# Mutations in a minibinder against an archaeal triosephosphate isomerase

The target was triosephosphate isomerase from Thermoplasma acidophilum, the enzyme that interconverts dihydroxyacetone phosphate and glyceraldehyde 3-phosphate. The site consisted mostly of loops, bordered by a helix end and short stretches of strand, and offered both charged side chains and exposed backbone.

Target sequence: MYTAIVNLKTYREATGANFTRFMEKFEPVQGKFELIFSPSLLDLEKAAKCGKFRFFAQHVDAEPYGAYTGHVPMDMMIDLGITGSILNHSERRLPRDTIINTLKKASKLDFTIVLCVENAEEAKYFREYEPDFIAYEPRDLIGGDVSVSTAKPEIIEDIVKIYEGTGTSVLVGAGIKTGEDVRRSIGLGARGILVASGVVKSADPTKSLNSLIELK

Starting binder sequence: FEVDEELVRRMTREDRAKLRELMAELRRLEAELARGGGRQTKNKIAKVRKRIRRLMRAVDNRYHRNN

The two are predicted to dock like this:
Amino acid sequence: MYTAIVNLKTYREATGANFTRFMEKFEPVQGKFELIFSPSLLDLEKAAKCGKFRFFAQHVDAEPYGAYTGHVPMDMMIDLGITGSILNHSERRLPRDTIINTLKKASKLDFTIVLCVENAEEAKYFREYEPDFIAYEPRDLIGGDVSVSTAKPEIIEDIVKIYEGTGTSVLVGAGIKTGEDVRRSIGLGARGILVASGVVKSADPTKSLNSLIELK
Amino acid sequence: FEVDEELVRRMTREDRAKLRELMAELRRLEAELARGGGRQTKNKIAKVRKRIRRLMRAVDNRYHRNN
């Protein structure tokens, strides 16, 4: 089973008043991919109540319930029925100690962390803290037209090797636009993808997503 | 809580022994919870489920590396 995470970010097309309309474009699929959507913070409760898809948060904090103004505690996500989160995305980088504390807490819970890294050194640094997924997203390719699978194949292979024999799966992001990009990434040892604008900003988001998760 | 039977068939003998141990612990803890177990029992269940999911991903990753 492969994993595809659609990060909705804060794109107007997929947030707030448009969230429900955007999600109505998709149906649960039977296939080789588990499909997960990651909506903005303000849409998470609405998403969880729908129950049609699996939803991840875009960020989570290790802090518990309590005097933590502005934080989004992992325990609150679990109580909402949210079973995982993206962490350390390039648009919201975190101190290494914060990442470590969050991974340590998640290791004691049935809660999935998708840790974003920009290079193999970061991937290696966090290995001992057993993230559930590593999402490789090199900063220079994020939001561009060049796929990570074409530009950085040896780095993908290096990260896959770092996690060889572990329960951590490698996802690739940055410039994933076509089914060929997905197939190339899988051929390098990735177990799925993390995508955003290639689906959300597409003229036909349903068709675009289906082309990415359709393996022949 | 269920496991992917196709992945179970791909497990080594060692993997299956570990899965059997973890599932037995999970079933024991679930019975304890049903008898009125509290937060400590729920925390132990969460940890065992996490370990099972990591084992399953490790088997799945190894299968695709070899194919």

The 67-residue binder met the site with its third helix, which ran from target Lys108 and Asp110, past Asp132, to Glu164 and Arg191. All structures and changes in binding were computed, and none was verified by experiment. Each variant was compared with its template, the best design up to that point.

## Arg53 to Asn

Mutating binder Arg53 to Asn was predicted to be deleterious. The arginine had formed a salt bridge with Asp110 in a target loop, whereas the shorter, uncharged asparagine hardly reached that residue. Binder Arg49 also lost its packing against the same aspartate, and binder Arg65 its salt bridge to target Glu164. Position 53 appeared to need length, positive charge or both.

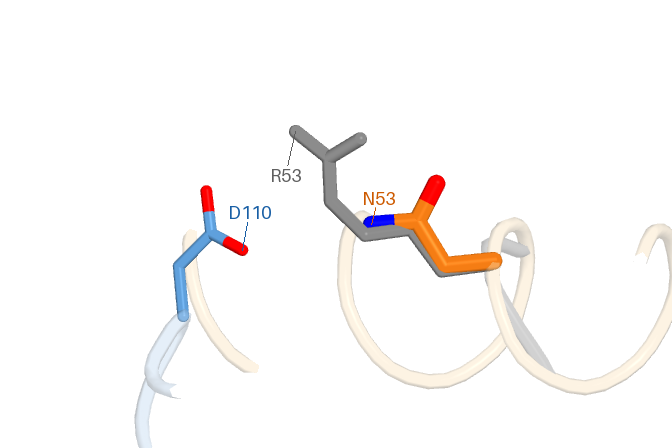
Binder Arg53 to Asn beside target Asp110, with the old side chain in gray, the new one in orange and the target in blue. Here and below, any dashes link polar atoms that lie close in one sampled model; only those that persist from model to model count as bonds in the text.

## Lys47 to Trp

The Lys47 to Trp mutation was predicted to be neutral, and it was not retained. Both side chains rested against Lys108, near the end of a target helix. The large indole found no additional partner, so it probably just replaced the contact supplied by the lysine's hydrocarbon stem.

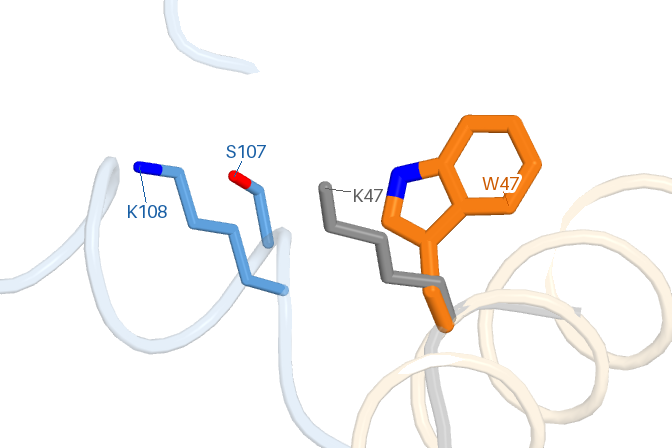
Binder Lys47 to Trp, with target Ser107 and Lys108.

## Arg49 to Asn and Arg54 to Tyr

Together, Arg49 to Asn and Arg54 to Tyr were predicted to be harmless but no improvement, leaving the template unchanged. Asn49 gave up most of the arginine's contact with target Asp110. Arg54 had hydrogen-bonded to target Thr168 and the backbone of Glu130 and Pro131. The tyrosine instead lay against target Glu130, Thr166 and Gly167 and bonded to the Gly167 backbone.

Binder Arg51 meanwhile gained a salt bridge to target Glu130. The new interactions may have offset those lost.

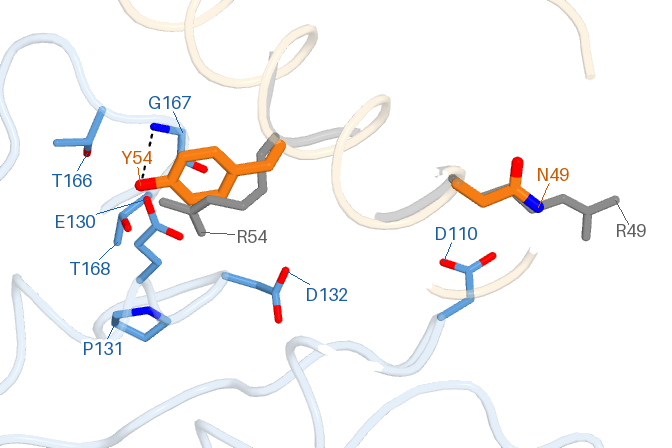
Binder Arg49 to Asn and Arg54 to Tyr, with target residues including Asp110, Glu130, Pro131 and Gly167.

## Arg53 to Glu and Ala58 to Ile

For Arg53 to Glu with Ala58 to Ile, the predicted effect was strongly negative. The salt bridge to target Asp110 gave way to a close approach of like charges. Ile58 packed against target Thr166 and Gly167, which the alanine had only grazed. Repulsion at position 53 was a plausible cause, consistent with the milder penalty for uncharged asparagine, although the isoleucine's share could not be separated.

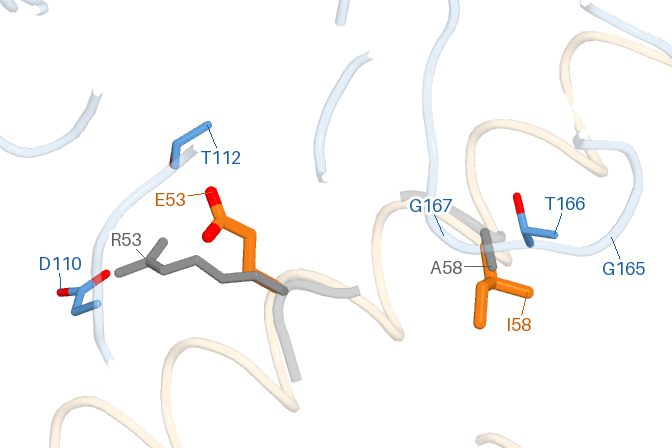
Binder Arg53 to Glu and Ala58 to Ile, with target residues including Asp110, Thr166 and Gly167.

## Ala58 to Val and Asn61 to Gln

The variant combining Ala58 to Val and Asn61 to Gln was predicted to be highly deleterious. Asn61 had hydrogen-bonded to target Ser169, Arg191 and the backbone of Thr168. Glutamine, one methylene longer, abandoned these partners for the backbone of target Tyr163 and Gly165. Val58, like alanine, made only glancing contact. Displacement of the amide seemed the likelier explanation, but this pair alone could not establish it.

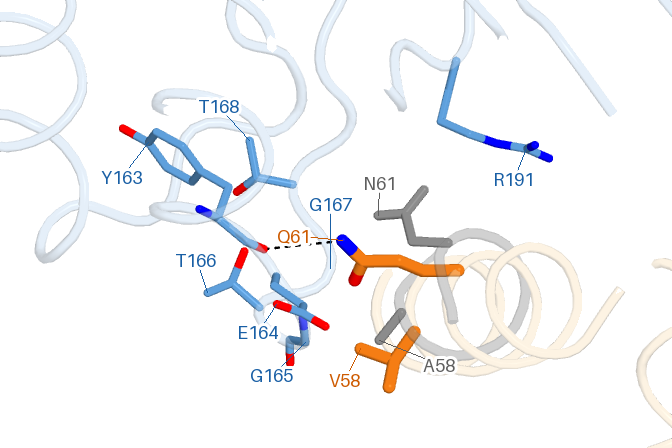
Binder Ala58 to Val and Asn61 to Gln, with target Tyr163 through Thr168 and Arg191.

## Ala58 to Asn and Asp60 to Trp

Pairing Ala58 to Asn with Asp60 to Trp was predicted to be harmful. Asn58 gained a hydrogen bond to the backbone of target Gly165, while Trp60 traded the aspartate's salt bridge with target Arg191 for packing against target Met1. Binder Lys47, Arg49 and Arg54 also lost packing contacts. The ion pair may have been worth more than its replacements, though neither mutation was tested alone.

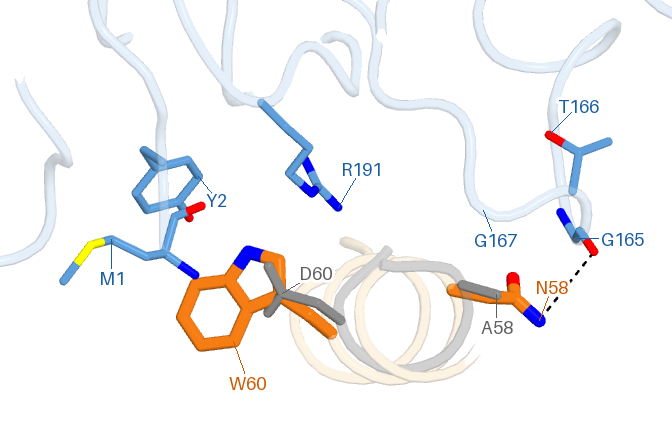
Binder Ala58 to Asn and Asp60 to Trp, with target residues including Met1, Gly165 and Arg191.

## Asn61 to Gln

On its own, Asn61 to Gln had a strongly negative predicted effect. This time the glutamine kept the hydrogen bonds to target Ser169 and the Thr168 backbone, but it merely leaned on target Arg191 without bonding to it. That modest change in contacts did not fully explain so large a penalty, which suggested a close geometric fit for the shorter amide. The glutamine could thus have accounted for the earlier loss without any contribution from Val58.

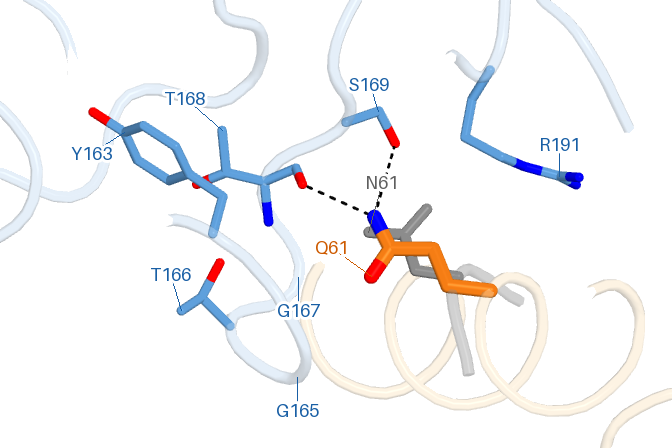
Binder Asn61 to Gln, with target residues including Thr168, Ser169 and Arg191.

## Leu19 to Phe and Lys47 to Tyr

Leu19 to Phe together with Lys47 to Tyr was predicted to be slightly beneficial, and this variant became the template. Position 19, in the second helix, had no persistent contact with the target in either form. Tyr47 lay against target Lys108, as lysine and tryptophan had. Nearby, binder Lys50 gained a hydrogen bond to the backbone of target Ala106, and binder Arg51 a salt bridge to target Glu130. These indirect changes may have supplied the small gain, which could not be assigned to either mutation.

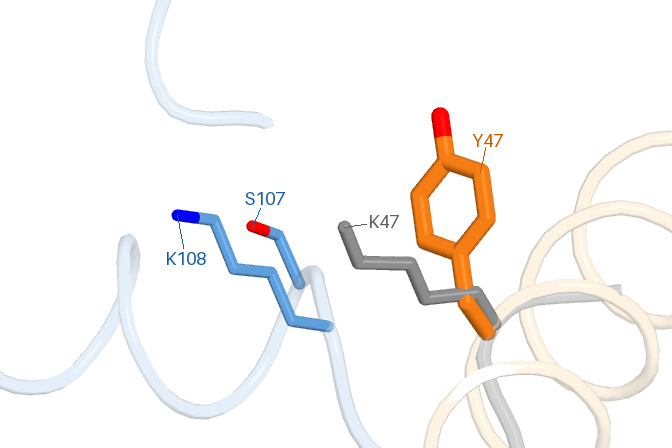
Binder Lys47 to Tyr, with target Ser107 and Lys108.

## Arg65 to His

Changing Arg65 to His in the new template was predicted to be harmful. Arginine had both packed against target Glu164 and formed a salt bridge with it. Histidine preserved the packing but offered a hydrogen bond in place of the ion pair. Being shorter and mostly uncharged at neutral pH, it was probably a poorer partner for the carboxylate.

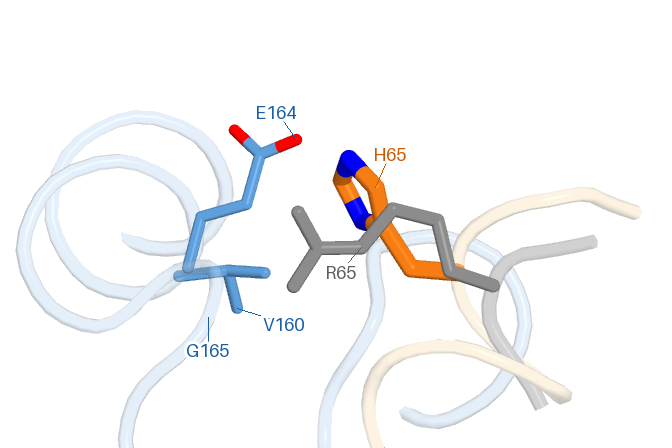
Binder Arg65 to His, with target Val160, Glu164 and Gly165.

## His64 to Ala

The His64 to Ala mutation was predicted to be helpful and was carried forward. Histidine had contacted target Tyr2 and Arg191 and hydrogen-bonded to the latter. Alanine kept only the packing against Arg191, while binder Asn61 recovered the hydrogen bond to that arginine seen in the starting design. The imidazole may have competed with Asn61 for this partner, so that a side chain with fewer contacts of its own served the interface better.

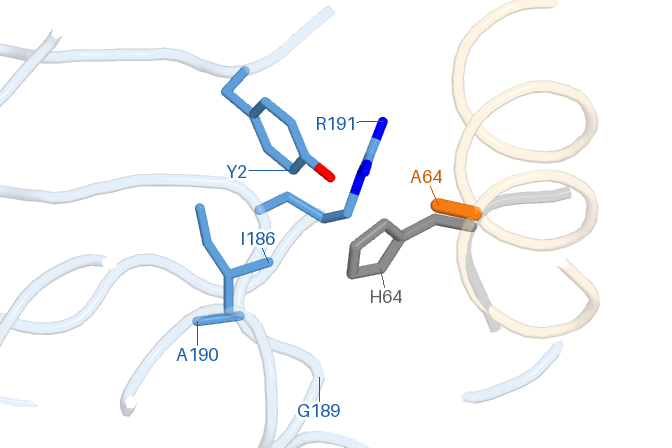
Binder His64 to Ala, with target residues including Tyr2 and Arg191.

## Thr12 to Asn and Arg35 to Ala

The predicted effect of Thr12 to Asn with Arg35 to Ala was negligible, and neither mutation was kept. Position 12 lay in a binder loop and position 35 in the second helix, and neither engaged the target consistently before or after. Elsewhere, binder Arg49 and Arg54 gained salt bridges to target Asp110 and Asp132, respectively, while binder Arg65 lost its hold on target Glu164. These shifts may have cancelled out.

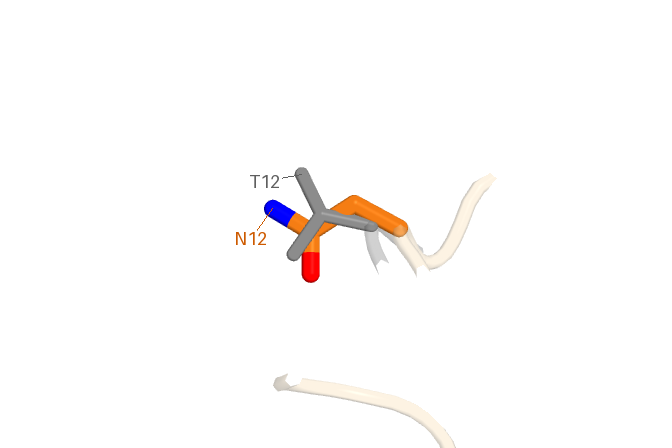
Binder Thr12 to Asn, with no target residue near enough to be drawn.

## Asp60 to Glu and Asn61 to Asp

Asp60 to Glu combined with Asn61 to Asp was predicted to be severely deleterious. Glu60 preserved the salt bridge to target Arg191 and the template's hydrogen bond to the backbone of target Met1. Asp61 also paired with Arg191 but lost the hydrogen bonds to target Thr168 and Ser169. Aspartate matches asparagine in size yet lacks its donor group, which pointed to position 61 as the likely cause without excluding a cost from Glu60.

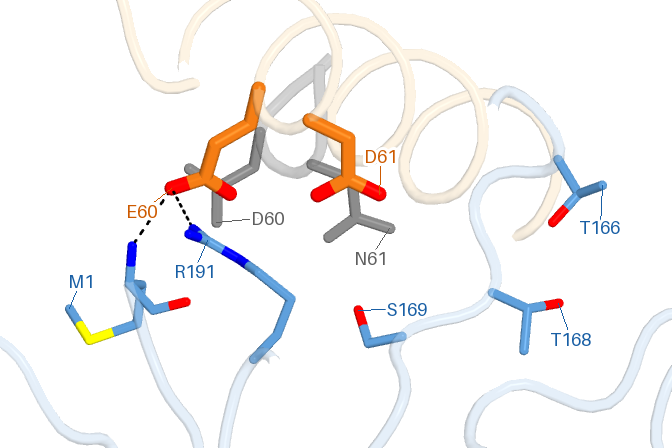
Binder Asp60 to Glu and Asn61 to Asp, with target residues including Met1, Thr168, Ser169 and Arg191.

## Ala58 to Leu and Asn61 to Glu

With Ala58 to Leu and Asn61 to Glu, the predicted effect was large and negative. Leucine reached target Gly165, while glutamate rested on target Arg191 and made none of the asparagine's hydrogen bonds. Its greater length and lack of a donor combined the suspected faults of glutamine and aspartate, though added bulk at position 58 may also have mattered.

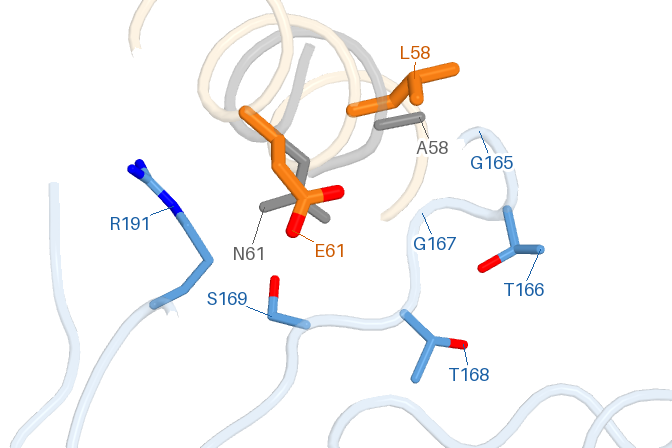
Binder Ala58 to Leu and Asn61 to Glu, with target Gly165 through Ser169 and Arg191.

## Asn43 to Lys and Tyr63 to Trp

Asn43 to Lys with Tyr63 to Trp was predicted to be mildly helpful, and both mutations entered the template. Although both lay in the third helix, residue 43 only brushed target Lys108 before and after, and residue 63 made no lasting contact. The contacts did not explain the gain.

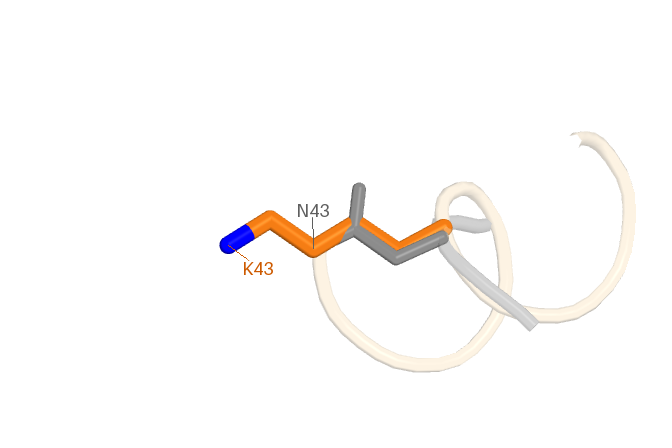
Binder Asn43 to Lys, with no target residue close enough to be shown.

## The resulting design

The best design carried Leu19 to Phe, Asn43 to Lys, Lys47 to Tyr, Tyr63 to Trp and His64 to Ala. Their combined predicted effect relative to the start was strongly positive, and the interface was modelled with confidence.

Final binder sequence: FEVDEELVRRMTREDRAKFRELMAELRRLEAELARGGGRQTKKKIAYVRKRIRRLMRAVDNRWARNN

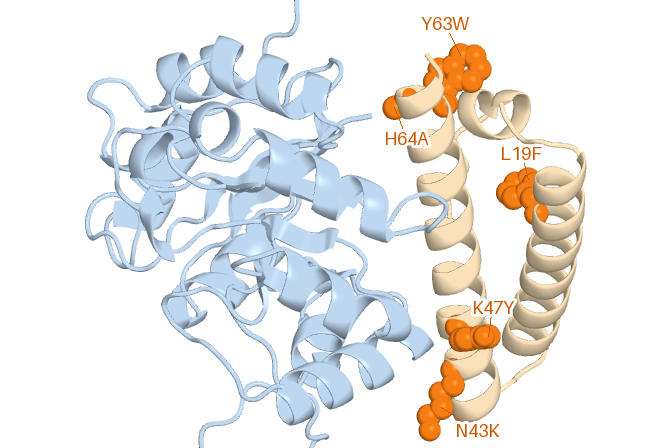
The final complex, with the target in pale blue, the binder in pale orange and side chains that differ from the start as orange spheres.

## What the target asks of a binder

The predictions favored a helix that presented long, basic side chains to the acidic loops: binder Arg53 to target Asp110, Lys50 and Arg57 to target Asp132, Arg51 to target Glu130, and Arg65 to target Glu164. Around target Arg191 they favored aspartate at binder position 60, alanine over histidine at 64 and, above all, asparagine at 61, whose short amide also bonded to target Thr168 and Ser169. Position 47 accepted lysine or an aromatic ring, and positions 49 and 54 tolerated a joint change to asparagine and tyrosine.

The predictions argued against lengthening or acidifying residue 61, removing or reversing the charge at 53, and placing histidine at 65. Larger residues at 58 and tryptophan at 60 appeared only in unfavorable double mutants, so alanine and aspartate remained the safer choices there.